Tuning a nanobody against a Streptomyces carbohydrate-binding module protein

The target is a Streptomyces glycosyl hydrolase family 98 putative carbohydrate-binding module domain-containing protein, possibly just one domain of it.

Target sequence: MLVEAGLERVSDGLHTEPELTRGRSYKLAVACAGKGKITLSIALKDPIRRTMECDGVPLRQRLTASAAKVRIDTEGMPGSTGMVAWRLDKADK

Starting nanobody, numbered sequentially: EVQLVESGGGLVQAGESLRLSCAASGSLSDALLLGWYRQPPGKQREGVAAILLNIYPSYAESVKGRFAISKANAKNTVYLQMNSLRPEDTAVYYCKVDWDFDDYWGQGTQVTVSS

Predicted structure:
Amino acid sequence: MLVEAGLERVSDGLHTEPELTRGRSYKLAVACAGKGKITLSIALKDPIRRTMECDGVPLRQRLTASAAKVRIDTEGMPGSTGMVAWRLDKADK
Amino acid sequence: EVQLVESGGGLVQAGESLRLSCAASGSLSDALLLGWYRQPPGKQREGVAAILLNIYPSYAESVKGRFAISKANAKNTVYLQMNSLRPEDTAVYYCKVDWDFDDYWGQGTQVTVSS
Repeated sequence: MLVEAGLERVSDGLHTEPELTRGRSYKLAVACAGKGKITLSIALKDPIRRTMECDGVPLRQRLTASAAKVRIDTEGMPGSTGMVAWRLDKADK
Repeated sequence: EVQLVESGGGLVQAGESLRLSCAASGSLSDALLLGWYRQPPGKQREGVAAILLNIYPSYAESVKGRFAISKANAKNTVYLQMNSLRPEDTAVYYCKVDWDFDDYWGQGTQVTVSS
């Protein structure tokens, strides 16, 4: 079930703080299309950081909410261009 | 799970056009990414065109202005219109859908462009 989705310029980045249920699992899928790389940061009790190419190959990250609100951010590396898209869904199990 | 079937490939001469179709067995409305990829002879598979969140089309530089990706929601079908074809466009073309946290690929369709 969809929590949220969006599309942003790589230069602006994804910046969101969805309201989640503490202890529940979620699925985050991110795609970046253009040039360069982005970094993905998820502000959990055990923070997640990942780097991905802007080549249209999705990044998939499962997460368990450690709090009612969780920061999710992307930042384009210098010289990166394009669009970043994401979907955050509740995990079934 | 989504099954994908490509069609529309063939042998054409340089400068001609082809339209590839990718029929999906299920809804494409929840896809993160719908895309076309190709594998030229003896080379790695490369991205050609994609639609992000059913909204934003993106193209490889080598095909920009010549190829157009689109979809027909009512038919659960993604298209690739290929104009001004060149011999270097010769490849097996694959449809891909990123849906429900997984990738689904078609079996591919051969496009051969003779000079």

All structures and outcomes here are computed predictions, and none has been confirmed by experiment.

1. Q: What do L52M and D102A do to the starting nanobody, the initial baseline? A: In CDR2, Leu52 rests on target Leu7, Ala33, Met83 and Ala85, while CDR3's Asp102 grazes target Arg60. The pair is predicted to be harmless, and the baseline stands. Met52 trades target Leu7 for Ala31, and Ala102 still grazes Arg60. This greasy patch seems to accept either hydrophobic side chain.

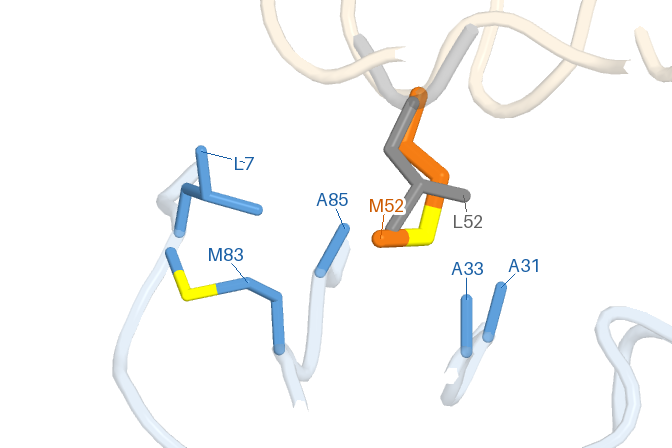
L52M, with the old side chain gray, the new one orange, and target Leu7, Ala31, Ala33, Met83 and Ala85 blue. Throughout, dashed lines are the polar contacts of just the one model drawn; the description keeps to bonds found in a majority of the models.

2. Q: How do L53M, S58T and F101Y fare? A: Leu53 lies against target Gly6, Leu7 and Ala85, and Ser58 brushes target Ala33. Phe101 covers target Lys27 to Ala29 and Arg60 to Arg62, with a backbone hydrogen bond to Arg60. The variant is predicted to bind far more weakly and is dropped. The pose shifts, Met53 takes over target Val30, Ala31 and Ala85 from CDR1's Leu32, and Tyr101 hardly touches anything. Disturbing both hydrophobic anchors probably explains the loss.

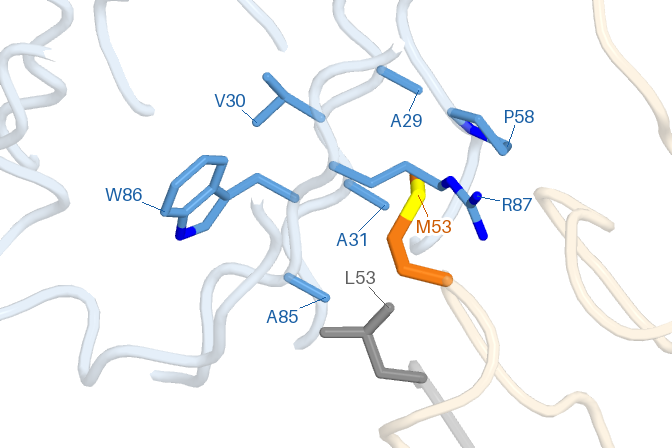
L53M with target Ala29, Val30, Ala31, Pro58, Ala85, Trp86 and Arg87.

3. Q: What about Y56N with D102Q? A: CDR2's Tyr56 leans on target Leu7 and Met83, and Asp102 is peripheral. These substitutions are predicted to be very harmful and are discarded. No reliable pose emerges, so contacts cannot show the cause.

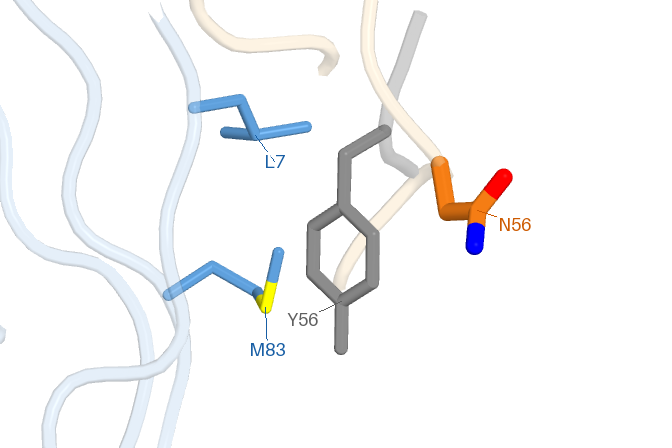
Y56N, overlaid on the earlier pose, with target Leu7 and Met83.

4. Q: What happens with Y56Q, S58A and D100S? A: Tyr56 and Ser58 sit as before, and CDR3's Asp100 forms a salt bridge with target Lys27. Binding is predicted to diminish sharply, so the baseline stays. Gln56 and Ala58 keep the old partners, and Ser100 hydrogen-bonds to target Arg60, Arg87 and Asp89. However, the pose moves and the binder's Leu32, Leu52 and Ile55 lose some packing, which may outweigh the new bonds.

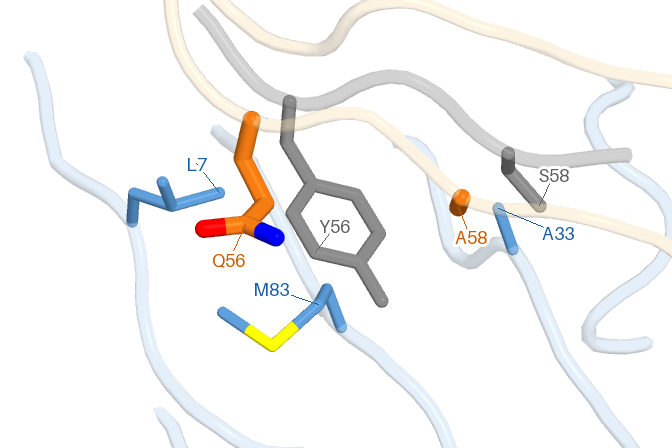
Y56Q and S58A with target Leu7, Ala33 and Met83.

5. Q: How does the nanobody take D30W and F101Q? A: CDR1's Asp30 skims target Arg87, and Phe101 spreads over the region around target Lys27 and Arg60. The step is predicted to be very harmful and is not kept. The pose becomes uncertain. Losing the ring's broad contact is a plausible cause, as is putting a bulky tryptophan in place of an acid near arginine.

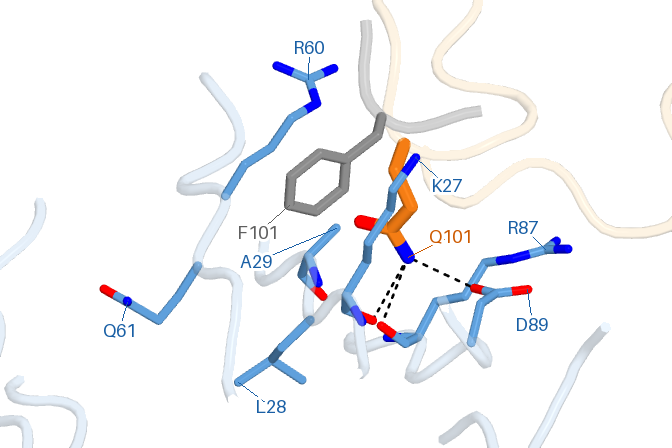
F101Q with target Lys27, Leu28, Ala29, Arg60, Gln61, Arg87 and Asp89.

6. Q: What follows from S58I, F101M and D102I? A: Ser58 and Asp102 make only glancing contacts, with target Ala33 and Arg60 respectively, while Phe101 is extensively engaged. This variant is predicted to bind more weakly and is set aside. In a shifted pose, Met101 reaches only target Arg60, Ile102 has no stable partner and Ile58 remains marginal. A flexible chain may be a poor stand-in for a flat ring.

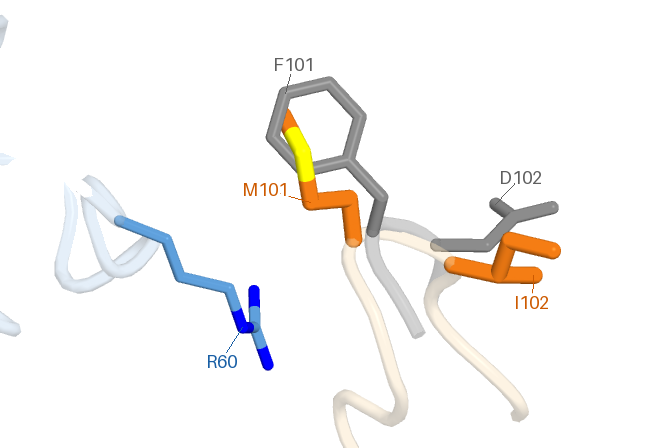
F101M and D102I with target Arg60, the old binder overlaid on the new pose.

7. Q: What do D100T and D103E bring? A: These CDR3 aspartates form salt bridges with target Lys27 and Arg60, respectively. The pair is predicted to boost binding and becomes the baseline. Glu103 keeps its bridge. Thr100 nestles against target Lys27, Leu28, Ala29 and Asp89, hydrogen-bonding to Arg87, Asp89 and, through its backbone, Arg60. The binder's Asp30 and Trp99 gain backbone bonds to target Arg87 and Arg60, while Phe101 cedes target Leu28 and Ala29. Threonine's hydroxyl and methyl probably suit this mixed polar and greasy spot, though neither substitution is tested alone.

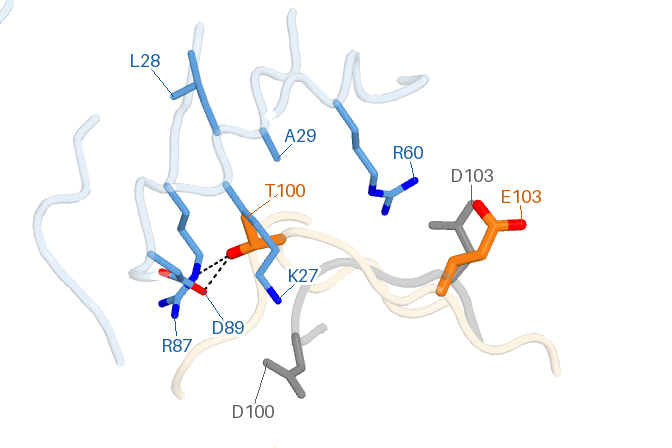
D100T and D103E with target Lys27, Ala29, Arg60, Arg87 and Asp89, the old binder overlaid on the new pose.

8. Q: What is the effect of I55R and D102N? A: CDR2's Ile55 touches target Leu7, and Asp102 now has a backbone hydrogen bond to target Arg60. The result is predicted to bind more tightly, so both are carried forward. Arg55 only brushes target Gly6 and Leu7, and Asn102 keeps the bond. The binder's Phe101 leaves target Arg60 and Gln61 for Asp89 and Ala91. That repacking may help, but the substituted residues' own contacts do not explain the gain.

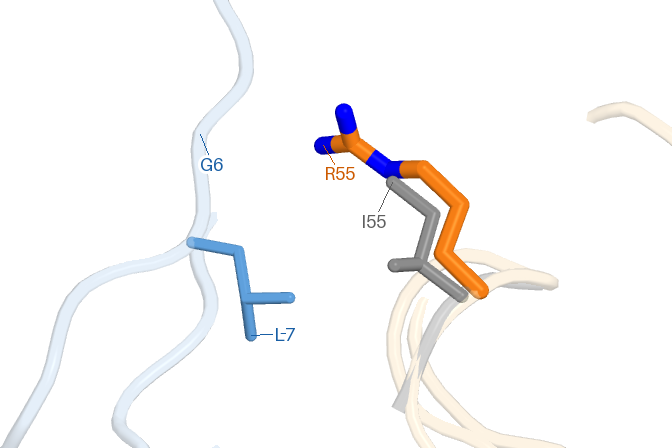
I55R with target Gly6 and Leu7.

9. Q: Where do L52K and K96S lead? A: Leu52 occupies the patch formed by target Leu7, Ala33, Met83 and Ala85, and CDR3's Lys96 grazes target Gly56 and Pro58. The step is predicted to diminish binding greatly and is rejected. No dependable pose is found. Since methionine is tolerated at 52, placing a charge on this nonpolar surface is the likelier problem.

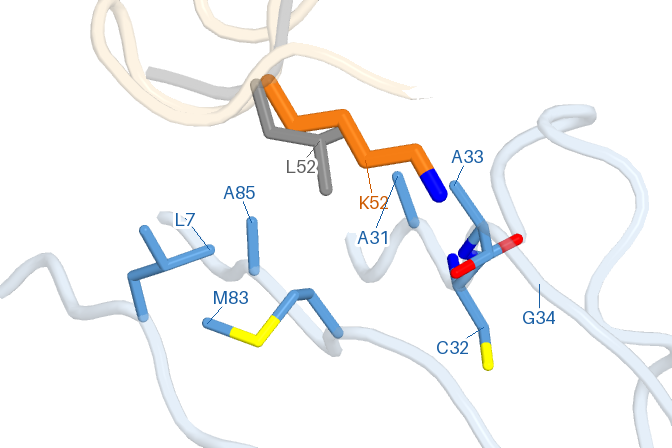
L52K, overlaid on the earlier pose, with target Leu7, Ala31, Ala33, Met83 and Ala85.

10. Q: What comes of L53A and W99T? A: Leu53 contacts target Gly6, Leu7, Ala85 and Arg87, and CDR3's Trp99 bonds to target Arg60 through its backbone. Together they are predicted to be harmless, leaving the baseline unchanged. Ala53 retains only target Leu7, while Thr99 preserves the backbone bond. Neither large side chain appears essential in this combination.

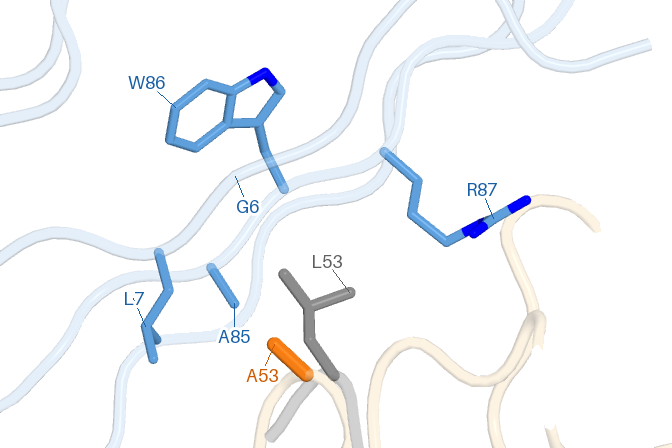
L53A with target Gly6, Leu7, Ala85, Trp86 and Arg87.

11. Q: And L33V, S58N and W99T together? A: CDR1's Leu33 rests on target Gly56, Ser58 skims target Ala33 and Gly34, and Trp99 has its backbone bond. The trio is predicted to be helpful and forms the new baseline. Val33 lightly touches target Ala31, Gly56 and Pro58, Asn58 settles onto target Ala33, and Thr99 holds the bond. The binder's Glu103 loses its salt bridge, so that link seems dispensable. Asparagine's longer reach may contribute, but the credit cannot be divided.

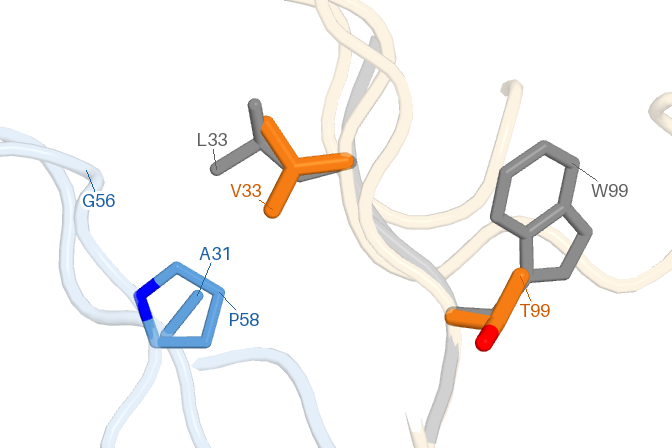
L33V and W99T with target Ala31, Gly56 and Pro58.

12. Q: How do L53T, R55H and T99G turn out? A: Leu53 lies across target Gly6, Leu7, Ala85 and Arg87, Arg55 now rests on Leu7, and Thr99 bonds to target Arg60. Binding is predicted to diminish steeply, and the baseline holds. Thr53 makes only faint contact, while His55 and Gly99 keep their predecessors' partners. Size alone is an unlikely cause, since alanine is tolerated at 53. A hydroxyl on this greasy surface, a loop loosened by glycine, or the histidine could be responsible.

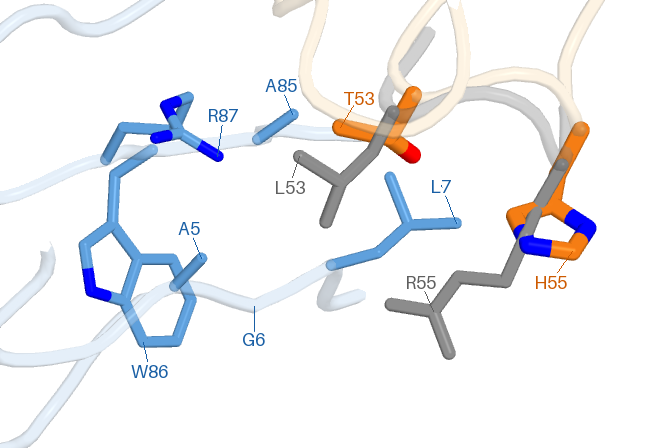
L53T and R55H with target Gly6, Leu7, Ala85 and Arg87.

13. Q: What do D30I, L32A and L53H do? A: Asp30 now holds target Arg87 by a salt bridge and a backbone bond. Leu32 spans target Ala29 to Ala31, Pro58 and Ala85 to Arg87, and Leu53 also touches Ala85 and Arg87. The variant is predicted to bind much more weakly and is abandoned. No trustworthy pose remains, plausibly because a charge pair and the central hydrophobic anchor go together.

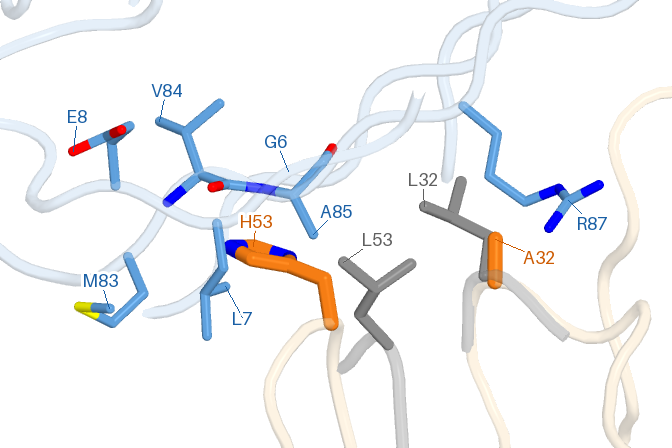
L32A and L53H, overlaid on the earlier pose, with target Gly6, Leu7, Met83, Ala85 and Arg87.

14. Q: What about R55H with D98P? A: Arg55 leans on target Leu7, while CDR3's Asp98 touches target Pro58 and pairs with Arg60. This is predicted to be very harmful and is not adopted. His55 has no lasting contact. Pro98 keeps target Pro58 but cannot form the salt bridge, and although the binder's Glu103 regains one, it apparently does not compensate. Proline may also constrain the loop.

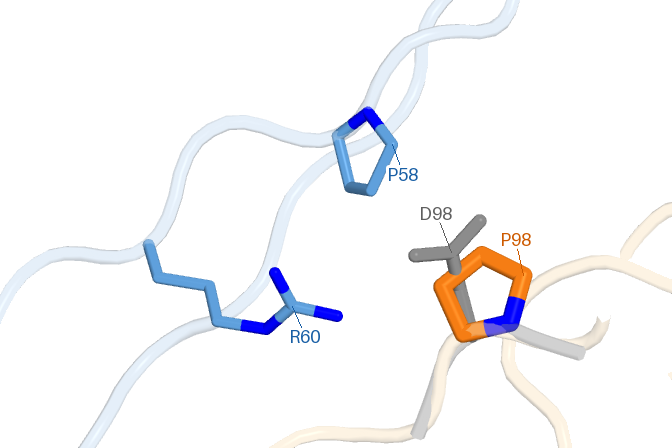
D98P with target Pro58 and Arg60.

15. Q: How do D30S, L32A and L53V compare with the baseline? A: Asp30 pairs with target Arg87, and both leucines cover the strands around target Ala85. The variant is predicted to bind far more weakly and is dropped. Ser30 keeps only the backbone bond, Ala32 just grazes target Ala29, and Val53 retains target Leu7 and Ala85. The binder's Leu52 also loses target Leu7 and Met83. Lost packing at 32 is the leading suspect, alongside the missing charge.

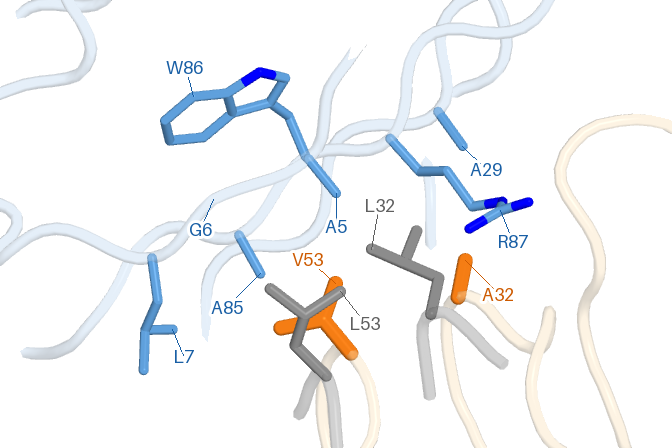
L32A and L53V with target Gly6, Leu7, Ala29, Ala85, Trp86 and Arg87.

16. Q: What happens with D98Y, F101Y and E103K? A: Asp98 pairs with target Arg60, which Glu103 only brushes, and Phe101 sits on target Lys27, Asp89 and Ala91. The step is predicted to diminish binding greatly, so the baseline remains. Tyr98 lies on target Val57 and Pro58 without a salt bridge. Tyr101 loses target Ala91 but hydrogen-bonds to the Lys90 backbone. Removing two acids and adding a lysine near target Arg60 probably costs more than these contacts return.

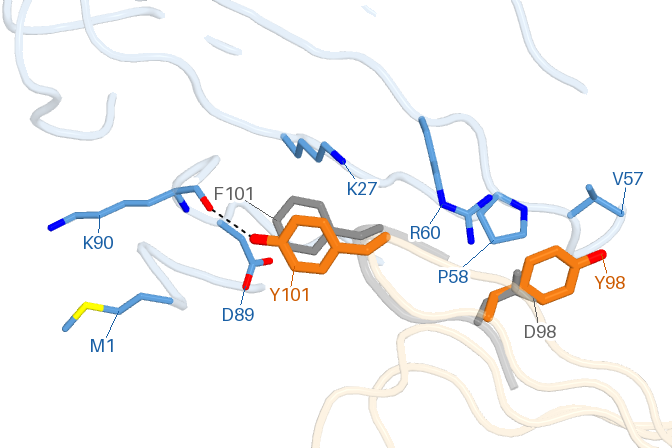
F101Y and D98Y with target Lys27, Val57, Pro58, Arg60, Asp89 and Lys90.

17. Q: What is the outcome of D98E and F101L? A: Asp98 engages target Pro58 and Arg60, and Phe101 covers target Lys27, Asp89 and Ala91. The pair is predicted to be very harmful and is discarded. Glu98 keeps both interactions, whereas Leu101 reaches only target Lys27. That points to the lost ring, although the longer acid could also fit less well.

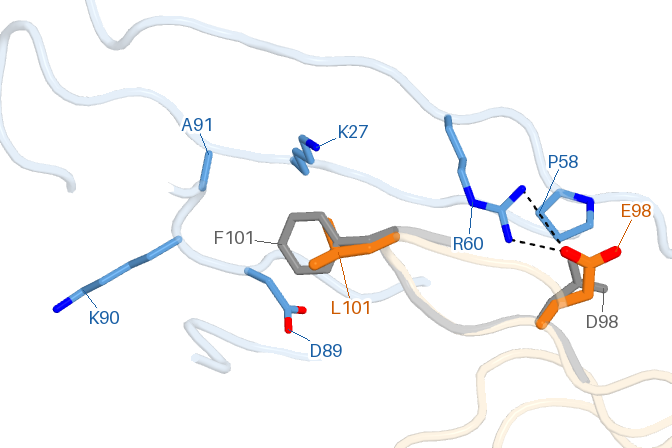
F101L and D98E with target Lys27, Pro58, Arg60, Asp89 and Ala91.

18. Q: How do L32I and Y56D fare? A: Leu32 spans the central strands and target Pro58, and Tyr56 rests on target Leu7 and Met83. These substitutions are predicted to be harmless, and the baseline is retained. Ile32 keeps every partner except target Pro58, which the binder's Val33 picks up. Asp56 keeps both of tyrosine's partners, so the ring seems optional and its loss alone is unlikely to explain steps 3 and 4.

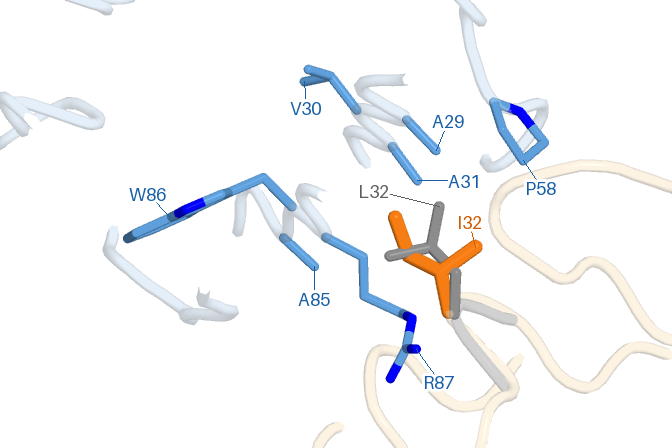
L32I with target Ala29, Val30, Ala31, Pro58, Ala85, Trp86 and Arg87.

19. Q: What do L32F, L53T and E103Q do? A: Both leucines lie on the surface around target Ala85 and Arg87, and Glu103 grazes target Arg60. Binding is predicted to diminish sharply, and the variant is rejected. Phe32 keeps leucine's partners and Gln103 stays marginal, but Thr53 again makes little contact. The binder's Leu52 loses target Leu7 and Met83, and Asp30 loses its backbone bond to target Arg87. The bulkier ring may displace its neighbors, though L53T, also present in step 12, is equally suspect.

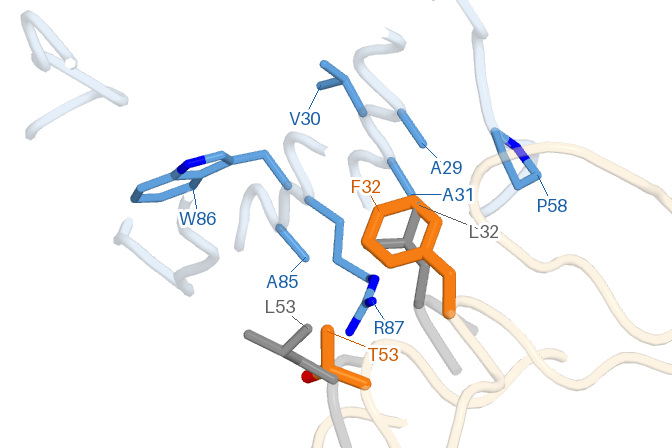
L32F and L53T with target Ala29, Val30, Ala31, Pro58, Ala85, Trp86 and Arg87.

The best design is the baseline from step 11, carrying L33V, I55R, S58N, W99T, D100T, D102N and D103E. It has a confidently modelled interface and is predicted to bind far more tightly than the starting nanobody.

Final sequence: EVQLVESGGGLVQAGESLRLSCAASGSLSDALVLGWYRQPPGKQREGVAAILLNRYPNYAESVKGRFAISKANAKNTVYLQMNSLRPEDTAVYYCKVDTTFNEYWGQGTQVTVSS

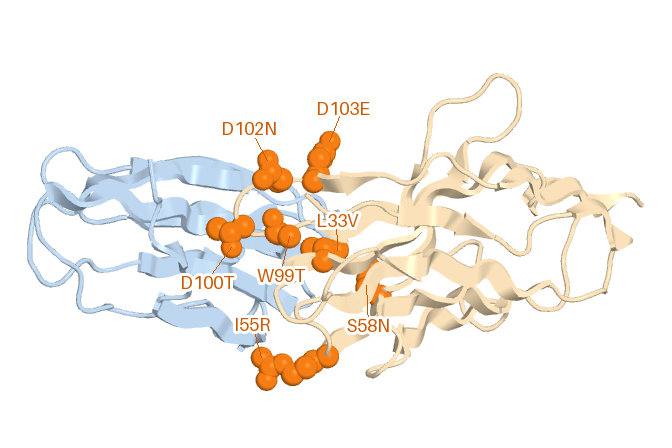
The final complex, with the target pale blue, the binder pale orange and side chains that differ from the start as orange spheres.

The predictions favor a binder that covers the target's nonpolar strands and meets the charged residues beside them. Binder position 32 suits leucine or isoleucine over target Ala29 to Ala31 and Ala85 to Arg87. Position 52 suits leucine or methionine near target Met83, and position 53 takes leucine or alanine by target Leu7. Aspartates at binder positions 30 and 98 pair with target Arg87 and Arg60, and the backbones of 99, 100 and 102 also bond to Arg60. Threonine at 100 and phenylalanine at 101 cover the area around target Lys27 and Asp89. Positions 56, 99 and 102 accept more varied side chains.

Because substitutions always come in groups, the cautions are inferences. The predictions disfavor lysine at 52, alanine or phenylalanine at 32, threonine or histidine at 53, histidine at 55, and any of the tested replacements for the binder's Asp30, Asp98 or Phe101.